# Side-chain edits in a minibinder against a Thermoprotei transcriptional repressor

The target was a transcriptional repressor from Thermoprotei, possibly a single domain of the protein.

Target sequence: MEQSEYKKIIDVLKRKGHKITPQRLEIIRVILTERYKHPSLDEILNKVRQRVETVSFSTLYSTIMMLEELNMLKTFEHGGRMRVEADTSPHINIIDTETGKVIDLYDEKLIKEIINKIRSKIGKDVNKLMVNVIVY

Starting binder sequence: GLIEQVRETFEEIARLAEQAGTHKGRILATMAKTILEQAEKTESAGPSSGLTEEQKRAKLENALKEAEPLLAIERDIVAAQ

Predicted complex (target, then binder):
């Protein structure tokens, strides 16, 4: 379990003045636990409801939008469903339109190279990068 | 019937959410369509599902309870434009 990441997210939410409810805690826990599966919103809700039955779609929506606005996750559409990418470590998501698969490419040297090029191009300190590559 | 009320409600929420033309609207529309999809699967479930007619009705009523919170979100999306 990503205890430090979980606590970091909770601390950010508190700093921004957001309420920390049991519903939000469980949503965040599931998002982090399932992050490598790129779960859809309904898959997240189903898992959350295993421990906190009362969580609504509206609570899930507001929590997801809040985390995305804080750049702690991204949503993307795949297979007619909205899915969540919550792995904040440097990586590239390869979206294969022919197979419907999302493949994570972890290449630290490539990511550093991309970051350095972006820093050079825009003259700005860039420490995080999220890259989605669509292949045909 | 109850399923028709669910369908009308969540199709309208999805339509309004898509009309916003925003990322938040598209996510909300997807959620409304998902709720409807789950409700329709519940309604069409056969005896092998293990659901009684009372349980099916309860699930559809719970789906309708999601409507007002989602409409509130839709209104906030529009107001932010």
């Amino acid at each position: 379990m990503e205890q430090s990441e979980y606590k970091k997210i909770i601390d950010v939410l508190k700093r921004k003045g957001h309420k920390i409810t049991p519903q939000r805690l469980e949503i965040i826990r599931v998002i982090l636990t399932e992050r490598y599966k790129h779960p859809s919103l309904d898959e997240i809700l189903n898992k959350v409801r295993q421990r906190v039955e009362t969580v609504s779609f509206s609570t899930l929506y507001s929590t997801i939008m809040m985390l995305e606005e804080l750049n702690m996750l991204k949503t993307f559409e795949h297979g007619g469903r909205m899915r969540v990418e919550a792995d904040t470590s440097p990586h590239i998501n390869i979206i294969d339109t022919e197979t419907g698969k999302v493949i994570d490419l972890y290449d630290e040297k490539l990511i550093k190279e991309i970051i350095n090029k972006i820093r050079s191009k825009i003259g700005k300190d860039v420490n995080k990068l999220m890259v989605n590559v669509i292949v045909y | 019937g109850l399923i028709e009320q669910v369908r009308e409600t969540f199709e309208e929420i999805a339509r309004l959410a898509e009309q916003a033309g925003t990322h938040k609207g598209r996510i909300l529309a997807t959620m409304a369509k998902t709720i409807l999809e789950q409700a329709e699967k519940t309604e069409s479930a056969g005896p092998s599902s293990g659901l009684t007619e009372e349980q099916k009705r309860a699930k559809l009523e719970n789906a309708l309870k999601e409507a007002e919170p989602l409409l509130a979100i839709e209104r906030d999306i529009v107001a932010a434009q």

All structures and effects on binding described here were predicted by computation, not measured.

## Candidate 1: L70A

The edit L70A made the modelled interaction much weaker. In the starting design, L70 on the binder's third helix had packed against target S58. With alanine there, no reliable bound arrangement emerged. Alanine keeps only a methyl group in place of leucine's branched side chain, so it probably could not reach across to the target. The starting sequence remained the working design.

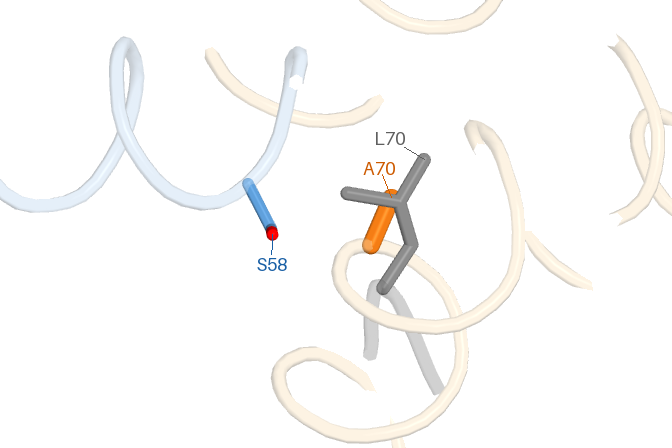
Close-up of L70A beside target S58, with the variant overlaid on the earlier pose, the old side chain in gray, the new one in orange and the target in blue. Throughout, dashed lines are the polar contacts of just the one model drawn; the text follows the consensus of the predictions, so the two can differ.

## Candidate 2: L28Y and E66R

Together, L28Y and E66R were predicted to be severely damaging. Binder L28, on the second helix, had only grazed target Y61. Binder E66, on the third, had formed a salt bridge with target R49, packed against S56 and F57, and hydrogen-bonded to the F57 backbone. The variant could not be placed with confidence. Arginine would bring a positive charge toward R49, a plausible source of repulsion, although the bulkier tyrosine could also have been responsible. Neither edit was kept.

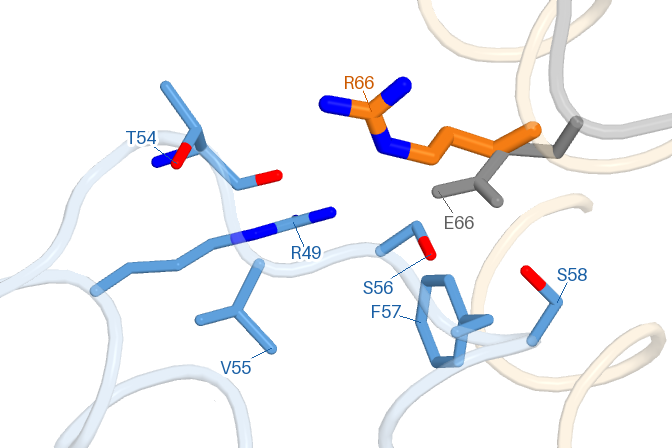
E66R overlaid on the earlier pose, with target R49 and the stretch from T54 to S58.

## Candidate 3: Q38N and E66P

With Q38N and E66P, predicted affinity was far lower. Binder Q38, on the second helix, had made only glancing contact with target D42 and F57, and asparagine shortened it by one carbon. Proline at binder position 66 removed the carboxylate that had paired with target R49, and having no backbone NH, it might also have distorted the helix. No dependable complex was obtained, the two effects could not be separated, and the pair was dropped.

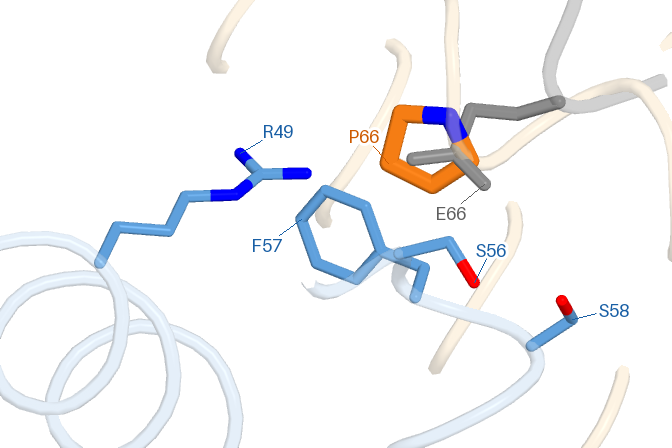
E66P superimposed on the earlier pose, near target R49, S56, F57 and S58.

## Candidate 4: T30L and E66D

The combination of T30L and E66D was predicted to be tolerated, with no clear gain or loss. On the second helix, T30 had packed against target R81 and M82, whereas leucine lay against E77 and M82. The shorter aspartate at binder position 66 still touched target F57 but gave up the backbone hydrogen bond, the S56 contact and the R49 salt bridge.

Elsewhere, binder R26 gained a salt bridge with target E77, while binder M31 and T34 lost contact with target L60 and F57, respectively. Gains and losses may have cancelled. The working design was unchanged.

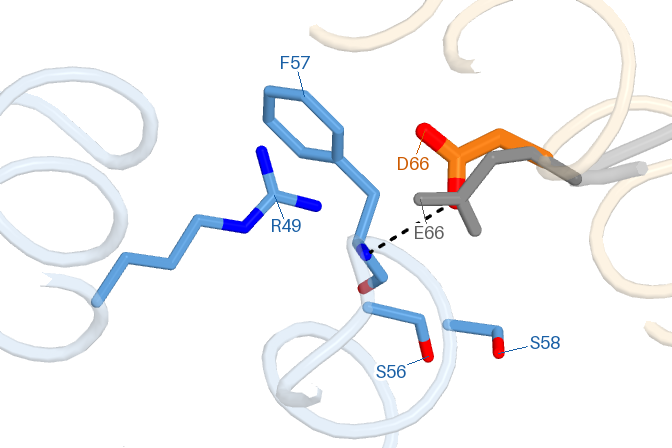
E66D with target R49, S56, F57 and S58.

## Candidate 5: K33R and P69A

The modelled interaction got stronger with K33R and P69A. On the second helix, K33 had had no stable partner, but arginine hydrogen-bonded to the backbone of target G80, a loop residue. On the third helix, alanine merely brushed target S58, as proline had. Binder L70 gained packing against target F57, while binder K24 lost a backbone hydrogen bond with target Y61 and binder I73 lost contact with target S58.

Arginine's guanidinium group suits an exposed backbone carbonyl, and replacing proline may have made the helix more regular. Either could explain the gain. Both edits entered the working design.

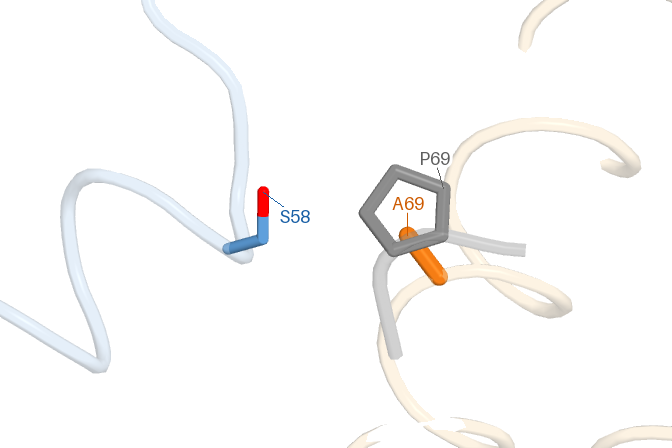
P69A next to target S58.

## Candidate 6: T30L

Made by itself in the new working design, T30L was predicted to be advantageous. The binder side chain again traded target R81 for E77 while staying against M82, and binder H23 now also packed on M82. Leucine is more hydrophobic than threonine and favors helices, so it probably made a better cover for the methionine on this target strand. The result hinted that E66D had masked a benefit in candidate 4, although the backgrounds differed. T30L was carried forward.

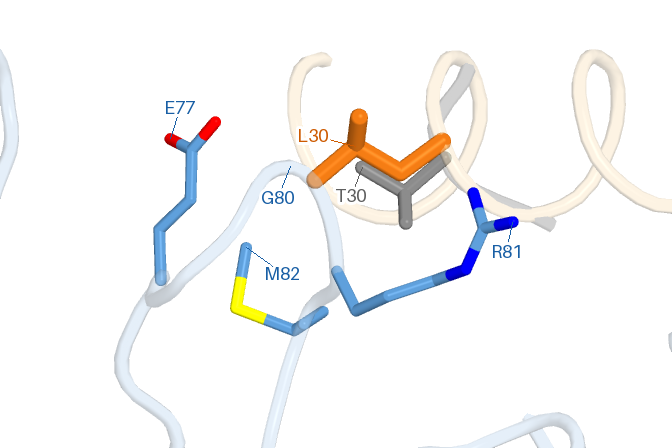
T30L among target E77, G80, R81 and M82.

## Candidate 7: E66W

Predicted affinity fell sharply with E66W, and the binder no longer had a well-defined placement. The glutamate had bridged to target R49, packed on S56 and hydrogen-bonded to the F57 backbone. A large, uncharged indole could replace neither polar interaction and may have crowded the site. Of the replacements tried here, only aspartate had appeared in a tolerated candidate, which suggested a preference for a compact acidic side chain. E66 was retained.

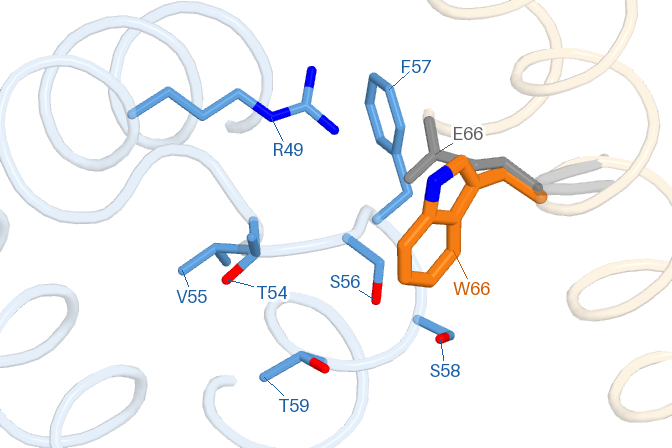
E66W overlaid on the earlier pose, with target R49 and residues T54 to T59.

## Candidate 8: L70I

The edit L70I was predicted to be highly damaging. Binder L70 had been resting against target F57 and S58, and with isoleucine no trustworthy complex was found. The two residues are equal in size and similarly hydrophobic, but isoleucine branches closer to the backbone. Taken with L70A, this implied that the site needed leucine's shape as well as its reach. Leucine stayed.

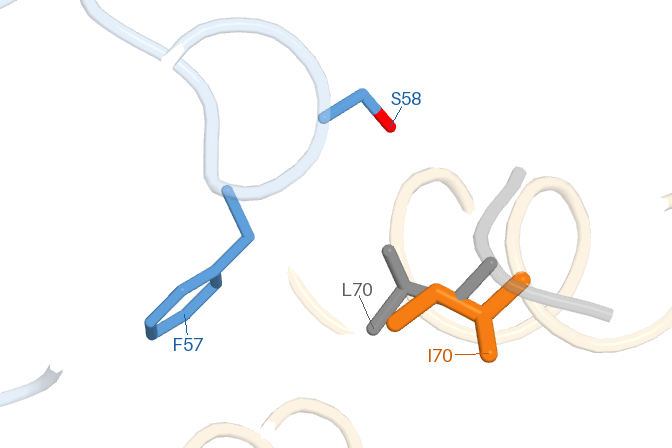
L70I beside target F57 and S58.

## Candidate 9: L28D and I35F

Introducing L28D and I35F left the modelled interaction far weaker. Both positions lay on the binder's second helix, where L28 had been packing against target Y61 and I35 against target F57. The variant had no convincing bound position. Aspartate would put a charge against an aromatic surface, and phenylalanine might not fit the space isoleucine had filled. Either could have caused the loss, and both were discarded.

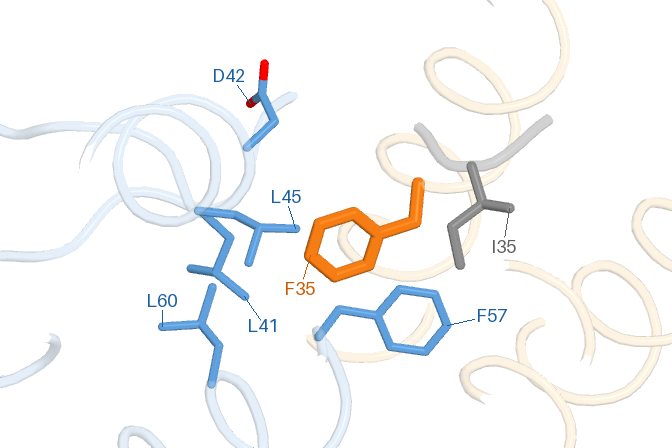
I35F with target L41, D42, L45, F57 and L60.

## Candidate 10: E37V and A69V

For E37V with A69V, predicted affinity was lower. Binder E37, on the second helix, had formed a salt bridge with target R81, whereas valine found no lasting contact. At binder position 69, valine skimmed target S58 just as alanine had, and binder T34 lost its packing against target D42. The missing charge pair was the most visible explanation, though valine's low helix propensity could have mattered at either site. The working design kept E37 and A69.

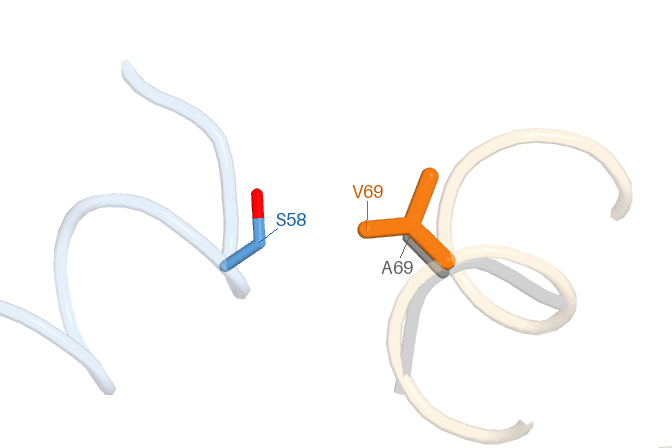
A69V next to target S58.

## Candidate 11: T34S and N62F

The pair T34S and N62F raised predicted affinity. On the second helix, T34 had packed against target D42 and F57. Serine kept the F57 contact, let go of D42 and formed a hydrogen bond with target R81. On the third helix, N62 had had no persistent contact, and phenylalanine lightly touched target R49, T54 and V55. Binder I27 lost its packing on target M65.

Without threonine's methyl group, the hydroxyl may have been freer to face R81, and the new ring may have covered a little more of the target. Neither edit was tested alone, and both joined the working design.

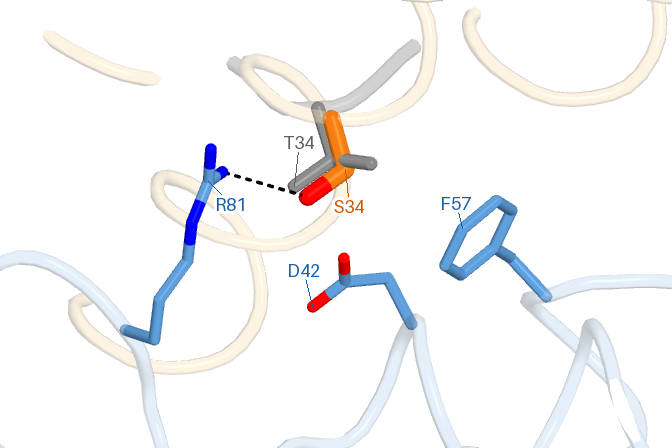
T34S with target D42, F57 and R81.

## Candidate 12: K24R

K24R left the modelled interaction essentially unchanged. At this position on the binder's second helix, lysine and arginine both packed against target M65. Each offers a hydrocarbon stalk ending in a positive charge, and the stalk was presumably what the methionine contact required. The working design kept lysine.

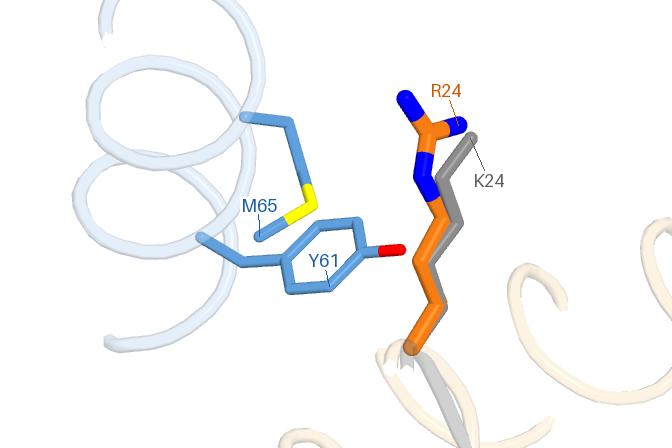
K24R near target Y61 and M65.

## Candidate 13: R26Y and Q38H

Making R26Y and Q38H together weakened the modelled interaction greatly. Binder R26, on the second helix, had held a salt bridge with target E77, and tyrosine replaced it with packing against E77 and M82. Binder Q38 had lightly touched target D42, N46, R49 and F57, while histidine grazed only D42.

Binder L30 also lost contact with target E77, although binder I27 and E66 gained packing on target M65 and F57, respectively. The added packing apparently could not make up for the lost charge pair, but histidine may have shared the responsibility. Neither edit was adopted.

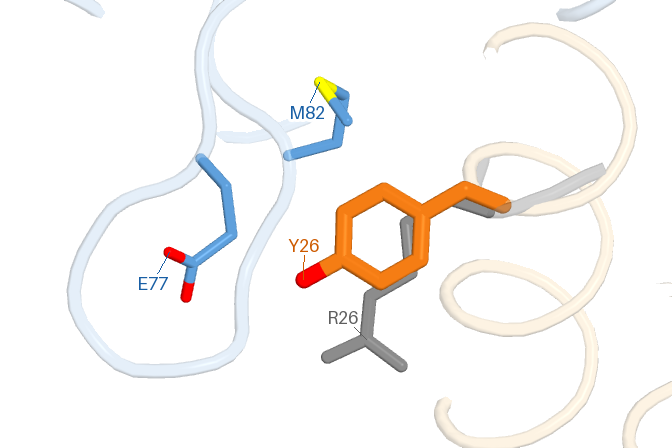
R26Y with target E77 and M82.

## Candidate 14: I27N and M31W

With I27N and M31W, the binder's predicted affinity was much lower, and its placement became uncertain. These residues sat one turn apart on the second helix. I27 had packed against target Y61, T75 and M82, and M31 against target L41, F57, L60 and Y61. Asparagine would bury a polar amide in this largely hydrophobic patch, while rigid tryptophan might overfill a hollow that flexible methionine could adapt to. The individual costs were unknown, and both edits were set aside.

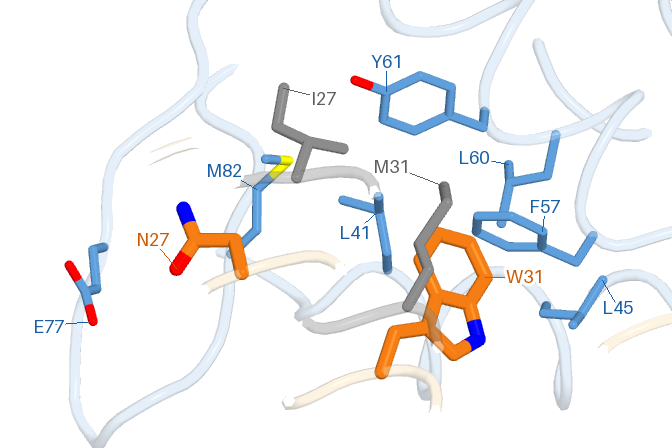
M31W and I27N with target L41, L45, F57, L60, Y61, E77 and M82.

## Candidate 15: R26D and I35V

The edits R26D and I35V were predicted to be very damaging. Aspartate at binder position 26 lost the salt bridge with target E77 and found no other partner, while the smaller valine at position 35 still packed on target F57. Binder H23 and E66 lost contact with target M82 and S56, respectively, and binder I27 and E66 gained it with target M65 and F57.

As in candidate 13, removing R26 accompanied a large predicted loss. This pointed to a need for positive charge opposite E77, though a second edit was present each time. The working design stood.

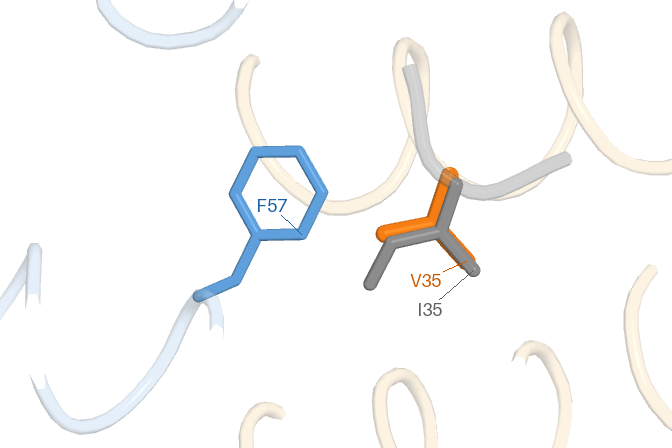
I35V against target F57.

## Candidate 16: A29E

A29E was predicted to be tolerated, making little difference. Neither alanine nor glutamate at this second-helix position contacted the target consistently, although neighboring binder L30 gained packing against target R81. Lying outside the contact surface, the position could probably accept a charge at little cost. The edit was not kept.

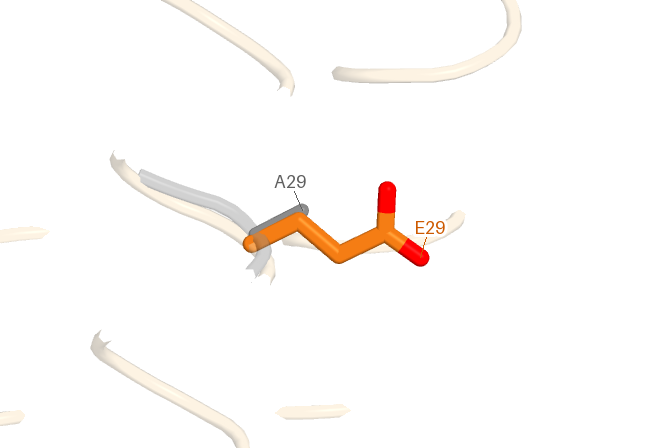
A29E, with no target residue close enough to be drawn.

## The final design

The best design overall was candidate 11, which carried T30L, K33R, T34S, N62F and P69A. Its modelled interaction was much stronger than that of the starting design, and its interface was predicted with confidence.

Final binder sequence: GLIEQVRETFEEIARLAEQAGTHKGRILALMARSILEQAEKTESAGPSSGLTEEQKRAKLEFALKEAEALLAIERDIVAAQ

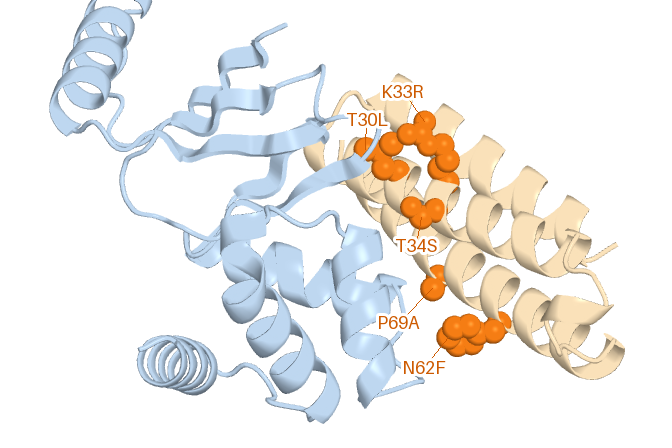
The whole final complex, with the target in pale blue, the binder in pale orange and the side chains that differ from the start as orange spheres.

## What the target wants from a binder

The predictions favored aliphatic and methionine side chains against the target's hydrophobic surface. Binder I27, L28, M31, I35, L70 and I73 covered the region around target F57 and Y61, while L30 joined H23 and I27 on target M82. Single edits supported leucine over threonine at position 30, and over alanine or isoleucine at position 70.

Around this core, the predictions favored complementary charges: binder R26 opposite target E77, E37 opposite R81, and E66 opposite R49. Binder R33 and S34 added hydrogen bonds to the target's G80 backbone and R81, respectively, but their benefit was seen only alongside P69A and N62F. Binder position 24 accepted lysine or arginine, and position 29 alanine or glutamate.

The clearest changes to avoid were shortening or reshaping L70 and putting tryptophan at position 66. With less certainty, because the edits came in pairs, the predictions also disfavored removing or reversing the salt-bridging charges, adding polar groups at binder positions 27 and 28, and placing large aromatic rings at positions 28, 31 and 35.